Mutating a nanobody against a CRISPR-associated protein

The target is a CRISPR-associated protein from Bacillota, or possibly one domain of it.

Target sequence: MERCFLNHTNHPSDRWGKEQMRAASSYGVVEDLPFPAVLPGWTTEQVDALAAAYAARILDREPAAVLCQGESCYVFSLVTRLKAAGIPVLAACSERRVREREDEAGNIIRESQFCFVQFRGY

Starting nanobody, numbered sequentially rather than by an antibody scheme: QVQLQESGGGLVQAGGSLRLSCAASGRTDDIYRMGWFRQAPGKEREFVAAVVVVIGLTYNADSVKGRFTISRDNAKNTVSLQMNSLKPEDTAVYYCAADLSGSRDEEEWDYWGQGTQVTVSS

Co-folded model of the target and the binder:
């Protein structure tokens, strides 16, 4: 059985930098499971039911680790369920860096960018 | 690739009822939610109702609560919108839409039908 690193975030793995991809690949083959939309008007019970459904789906895949970040109530419920089942669950830790670049017209643009540092366990 | 085909639109008297249907075809296994939006002349497209496929959770815009009911036939990947107590203000083109995941911009779902006209006469 080929183990996977399951990306359960709003950031598709094909857009990750090399450092993040290398870190994730040390756990297994990277697979994306897109993070579900969790609407602010939904109740605690509804969000918990969604987390339970996704937990069951994730457990069936038997991942080596799960990267999970997003809406707080869903994340808490999901992480609690996955950890209880013995699945390592991680968050990506990043730091904000300001950098300058030149656009097509030669203008200098200052922008902030989040740079991956490490995965940290929940 | 998901294709969506609406049916059931038409002309109806105020206070009447109409049932819209939408069939999804193609790669439907990953559909997270299906739903209905509408656009009246001169107005922006607005959300009407949706169902989250995996848990069967339905939710409606406030303007149609108690009058419109969304339902899903899992075996056929079909959603229906039962519209009761119709008002002239419900006149619009109704679009079926599908969202494969929550990782996309919350303002735009992934697939859209061509729309079906609903006209409510006074």

All structures and outcomes here are computed predictions, untested by experiment.

1. In the nanobody's CDR2 loop, Ile55 rests against target Leu50. Is the I55F variant better, worse, or the same as the starting design for binding? Prediction: Far worse. No reliable binding position emerges, perhaps because a rigid aromatic ring fits against this target helix less easily than isoleucine does. The starting design remains the current lead.

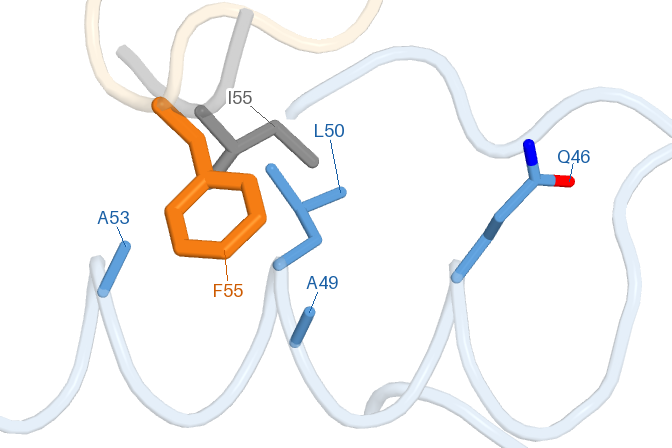
I55F beside target Gln46, Ala49, Leu50 and Ala53, with the old side chain gray, the new one orange and target residues blue. These views use one predicted model apiece and draw its polar contacts as dashes; a bond that most other predictions lack is treated as absent in the text.

2. In CDR1, Tyr32 lies against target Pro36 and Ala37 and hydrogen-bonds to the Ala37 backbone, while Arg33 grazes target Ala37 and Leu39. Would Y32F with R33T be a step backward? Prediction: Yes, binding worsens greatly, and the pose becomes uncertain. Phenylalanine lacks tyrosine's hydrogen-bonding hydroxyl, which may matter, but either mutation could be responsible.

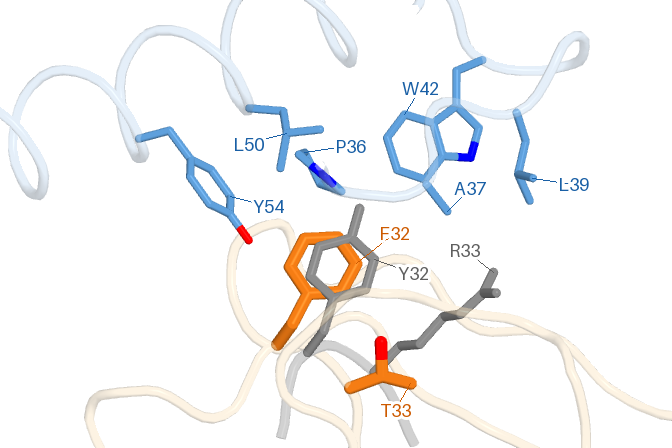
Y32F and R33T near target Pro36, Ala37, Leu39 and Tyr54.

3. Besides Tyr32, the binder uses Leu57 to contact target Trp42 and Gln46, and Gly102 to form a backbone-to-backbone hydrogen bond with target Phe35. What do Y32A, L57W and G102S do to the strength of the complex? Prediction: They weaken it severely. The nanobody cannot be placed with confidence. Removing a ring, adding bulk and restricting a flexible backbone could each contribute.

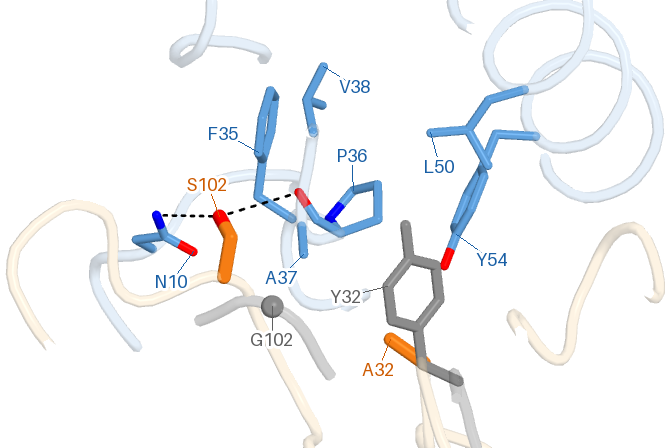
G102S and Y32A near target Phe35, Pro36 and Ala37.

4. In CDR3, Ser101 sits against target Pro34. Does the S101W variant bind less well than the current lead? Prediction: Yes, less well. The tryptophan reaches target Tyr54 and Arg57, and the nanobody shifts. Binder Ile55 gains target Ala49, while binder Arg104 meets target Pro12 and forms a salt bridge with target Asp32. However, binder Tyr32 loses its packing and hydrogen bond, a loss that appears to outweigh the gains.

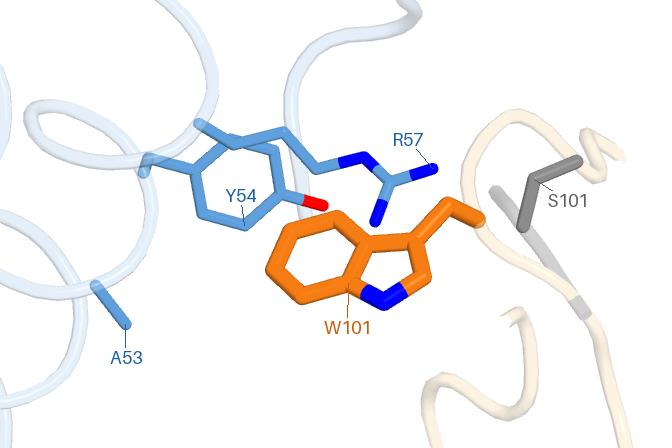
S101W near target Ala53, Tyr54 and Arg57, with the old binder laid onto the new pose.

5. Binder Ser101 and Ser103 touch target Pro34 and Asn10, respectively. Is the variant with S101D and S103T better, worse, or the same for binding? Prediction: Worse. Asp101 still meets target Pro34, but Thr103 leaves Asn10 and only brushes target Ala37. The cost may come from that change or from partly burying a negative charge.

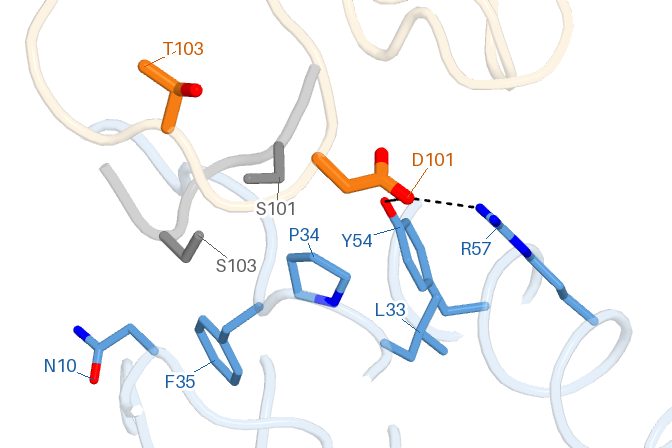
S101D and S103T near target Asn10, Pro34 and Phe35.

6. Binder Tyr32 holds target Pro36 and Ala37, Leu57 meets target Trp42 and Gln46, and Ser103 touches target Asn10. Would Y32I, L57N and S103R set the binder back? Prediction: Yes, a long way. No dependable pose is found. Isoleucine cannot supply a side-chain hydrogen bond, and polar asparagine probably suits tryptophan less than leucine does, though the three effects cannot be separated.

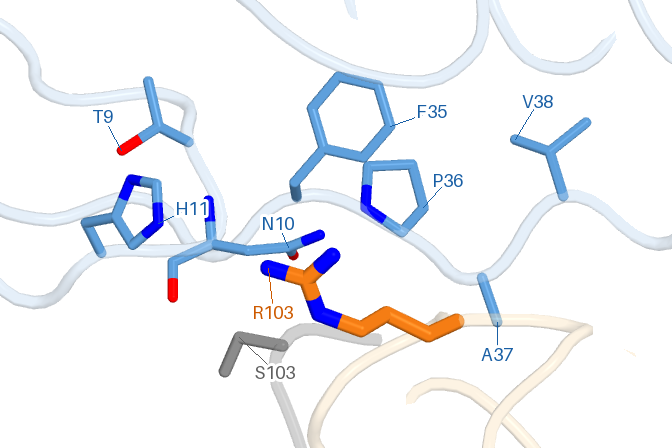
S103R laid onto the earlier design's pose, near target Asn10, His11 and Ala37.

7. Binder Arg33 makes only glancing contact with target Ala37 and Leu39. What does R33V alone do to the strength of the complex? Prediction: It weakens it greatly, leaving the pose unresolved. Such light contacts do not explain the result. The arginine may instead help support the nanobody's own loops.

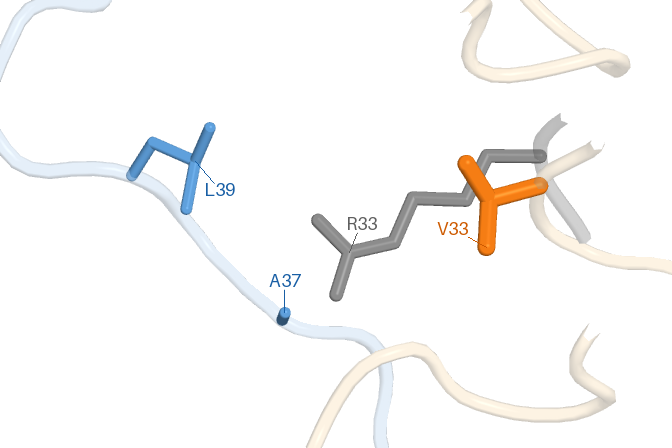
R33V beside target Ala37 and Leu39.

8. Asp110, in CDR3, has no consistent contact with the target. Does the D110S variant bind less well than the current lead? Prediction: No, it binds better. Serine makes no steady contact either, so any explanation is indirect, perhaps a change in loop shape or charge balance. D110S is carried forward.

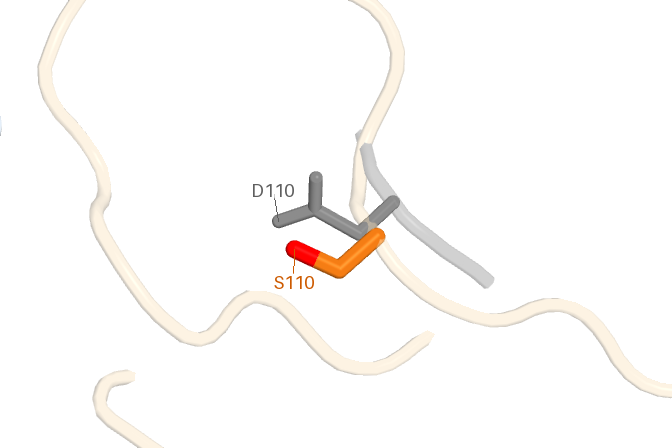
D110S, with no target residue close enough to be drawn.

9. In CDR2, Tyr59 lies against target Leu39 and Trp42, while binder Ser101 still meets target Pro34. Do Y59H and S101Y leave binding better, worse, or the same? Prediction: Far worse, with no trustworthy placement. Histidine offers those nonpolar residues a smaller, more polar ring, and a tyrosine at 101 may be too bulky.

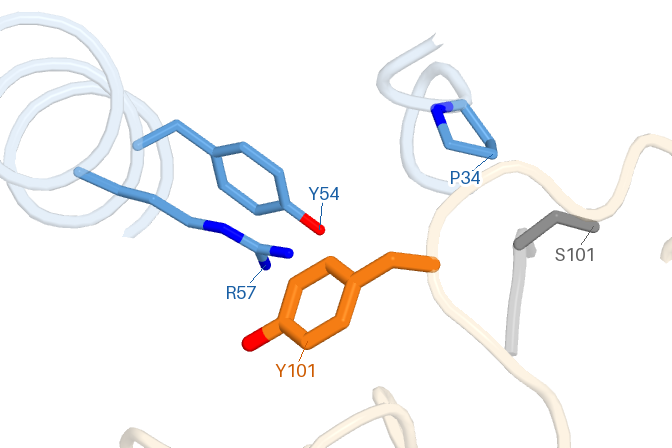
S101Y laid onto the earlier design's pose, near target Pro34, Tyr54 and Arg57.

10. In the current lead, Val52 contacts target Trp42, while Ser103 and Arg104 skim target Ala37 and Asn10, respectively. Would V52L, S103D and R104H be a step backward? Prediction: Yes, binding worsens sharply, and the arrangement of the partners is unclear. Crowding beside the tryptophan and a more negative CDR3 are both possible causes.

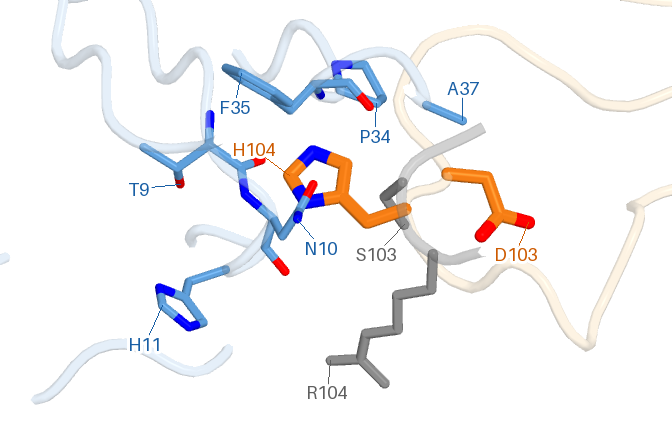
R104H and S103D laid onto the earlier design's pose, near target Asn10, His11 and Ala37.

11. Binder Ile55 rests on target Leu50, Gly102 now lightly touches target Phe35 and Pro36, and Ser103 grazes target Ala37. What do I55K, G102I and S103Y do to the complex? Prediction: They weaken it drastically. No convincing pose remains. Lysine brings charge to a nonpolar contact, and two large side chains may keep CDR3 from approaching the target backbone.

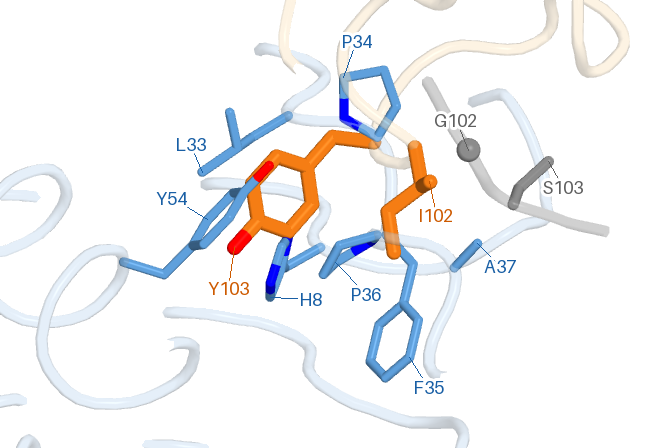
S103Y and G102I laid onto the earlier design's pose, near target Phe35, Pro36 and Ala37.

12. Binder Tyr32 now reaches target Tyr54 as well as Pro36 and Ala37, and Arg104 brushes target Asn10. Does the variant with Y32D and R104G bind less well than the current lead? Prediction: Yes, less well. Binder Asp32 keeps the Pro36 contact and the hydrogen bond but loses packing against Ala37 and Tyr54. Binder Arg33 settles against Ala37, and Gly104 has no steady partner. The missing ring is a plausible cause, though it is not tested alone.

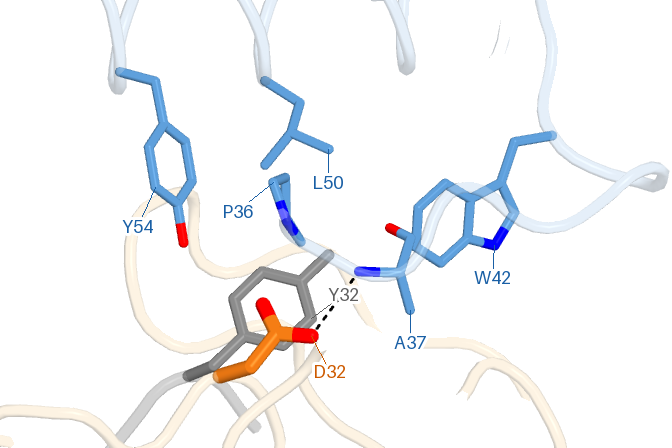
Y32D near target Pro36, Ala37 and Tyr54.

13. Binder Tyr32 spans target Pro36, Ala37 and Tyr54, Ser101 meets target Pro34, and Ser103 skims target Ala37. Is the variant with Y32V, S101I and S103N better, worse, or the same for binding? Prediction: Far worse, and its position is uncertain. Valine has neither tyrosine's reach nor its hydroxyl, and branched isoleucine may crowd the target loop.

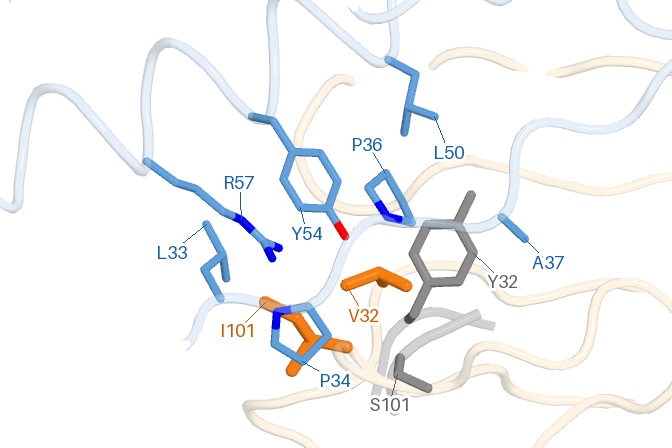
Y32V and S101I near target Pro34, Pro36, Ala37 and Tyr54.

14. In CDR2, Val54 touches Ala53 on the target helix, while binder Ser101 lies against target Pro34. Would V54L with S101G be a step backward? Prediction: No, a step forward. Leu54 reaches both Ala53 and Tyr54 of the target, and Gly101 only grazes target Pro34 and Phe35. Broader nonpolar packing, a less hindered CDR3, or both may explain the gain. Both mutations join the current lead.

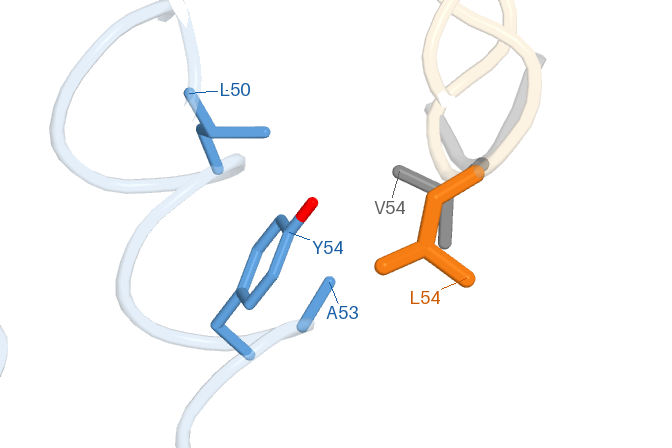
V54L beside target Leu50, Ala53 and Tyr54.

15. Binder Val52 sits against target Trp42, and Arg104 lightly touches target Asn10 and His11. What do V52L and R104Y do to the strength of the complex? Prediction: They weaken it. Leu52 keeps the Trp42 contact, Tyr104 lies along target Ala37, Val38 and Leu39 and hydrogen-bonds to the Val38 backbone, and binder Ile55 gains target Ala49. These added contacts do not explain the decline, although fitting larger residues might introduce strain.

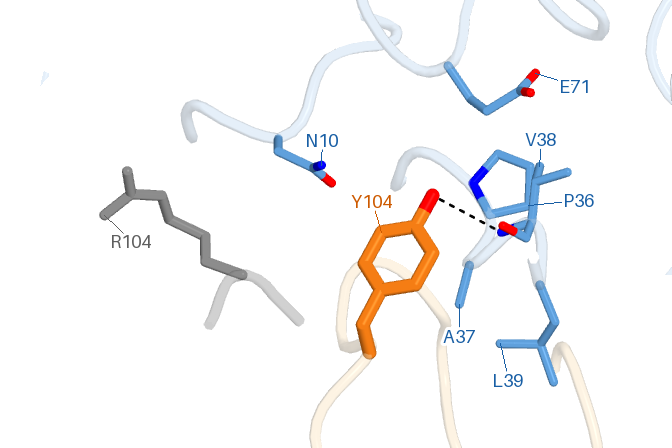
R104Y near target Ala37, Val38 and Leu39, with the old binder laid onto the new pose.

16. Binder Leu54 covers target Ala53 and Tyr54, Arg104 skims target Asn10 and His11, and Glu106 in CDR3 has no regular target partner. Does the variant with L54I, R104G and E106P bind less well than the current lead? Prediction: No, it binds better. Ile54 keeps both helix contacts, the Gly104 backbone hydrogen-bonds to target Asn10, and Pro106 brushes target Ala37 and Leu39. Glycine and proline may shape the loop favorably together, but R104G also appears in the weaker variant 12, so it earns no separate credit. All three are carried forward.

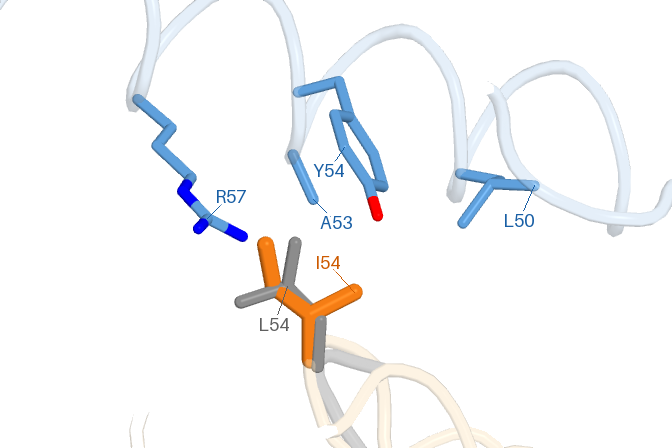
L54I beside target Leu50, Ala53, Tyr54 and Arg57.

17. Binder Leu57 contacts target Trp42 and Gln46, and Gly101 just reaches target Pro34 and Phe35. Do L57I and G101Y leave binding better, worse, or the same? Prediction: Far worse, with no reliable pose. The result fits the idea that 101 has little room for a ring, although altered branching at 57 could also hurt.

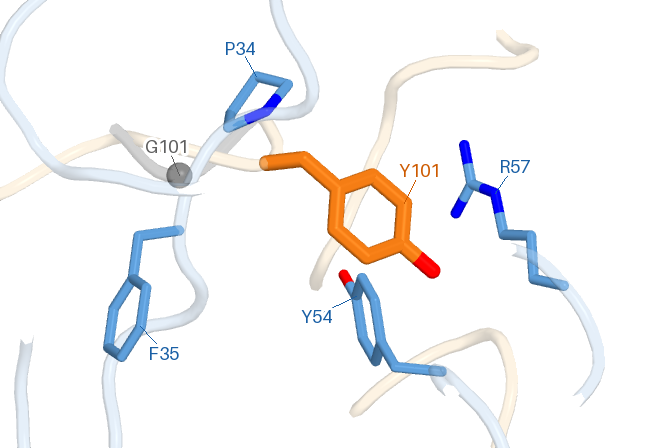
G101Y laid onto the earlier design's pose, near target Pro34, Phe35, Tyr54 and Arg57.

18. Binder Tyr59 rests against target Leu39 and Trp42, while Gly101 grazes target Pro34 and Phe35. Would Y59H with G101A set the binder back? Prediction: Yes, binding worsens greatly. His59 has no steady target contact, while Ala101 presses against target Pro34. Elsewhere, binder Tyr32 loses target Tyr54, and Gly104 loses its hydrogen bond to target Asn10. Lost aromatic packing at 59 probably matters, but the added methyl group may also displace CDR3.

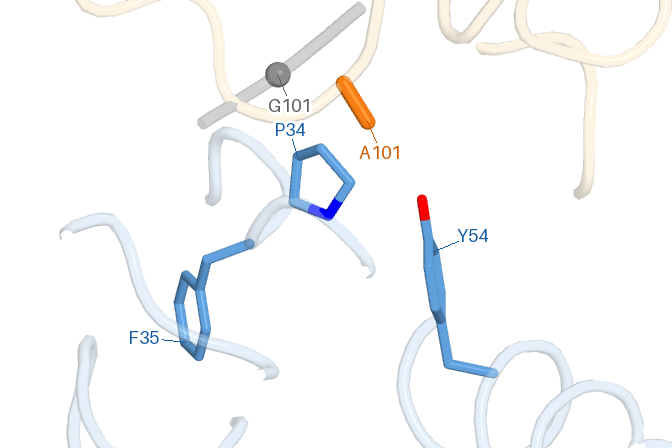
G101A beside target Pro34, Phe35 and Tyr54.

The best design overall is variant 16, which differs from the start by V54I, S101G, R104G, E106P and D110S. It is predicted to bind far better than the starting nanobody, with a confidently modelled interface.

Final sequence: QVQLQESGGGLVQAGGSLRLSCAASGRTDDIYRMGWFRQAPGKEREFVAAVVVIIGLTYNADSVKGRFTISRDNAKNTVSLQMNSLKPEDTAVYYCAADLGGSGDPEEWSYWGQGTQVTVSS

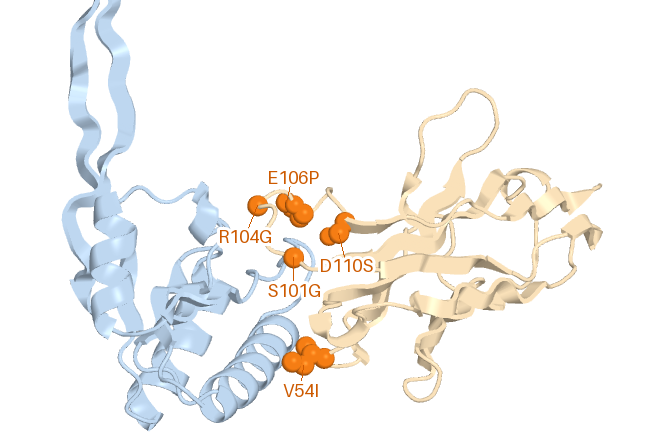
The final complex, with the target pale blue, the binder pale orange and side chains that differ from the start as orange spheres.

What, then, does this target want from a binder? The predictions favor tyrosine at binder position 32, where it packs against target Pro36, Ala37 and Tyr54 and hydrogen-bonds to the Ala37 backbone. They also favor a largely nonpolar CDR2. Binder Val52, Leu57 and Tyr59 gather around target Trp42, Ile55 meets target Leu50, and isoleucine or leucine at 54 covers target Ala53 and Tyr54.

In CDR3, the predictions favor glycines at 101, 102 and 104, the latter two using their backbones to hydrogen-bond to target Phe35 and Asn10. Proline at 106 accompanies one gain, and serine in place of Asp110 is the only improvement traced to a single mutation.

The clearest things to avoid in the binder, each tested alone, are phenylalanine at 55, valine in place of Arg33 and tryptophan at 101. The combined mutations also argue against replacing Tyr32 or Tyr59, or enlarging residues 101 to 103. Bulky side chains can add contacts on this surface while still weakening predicted binding.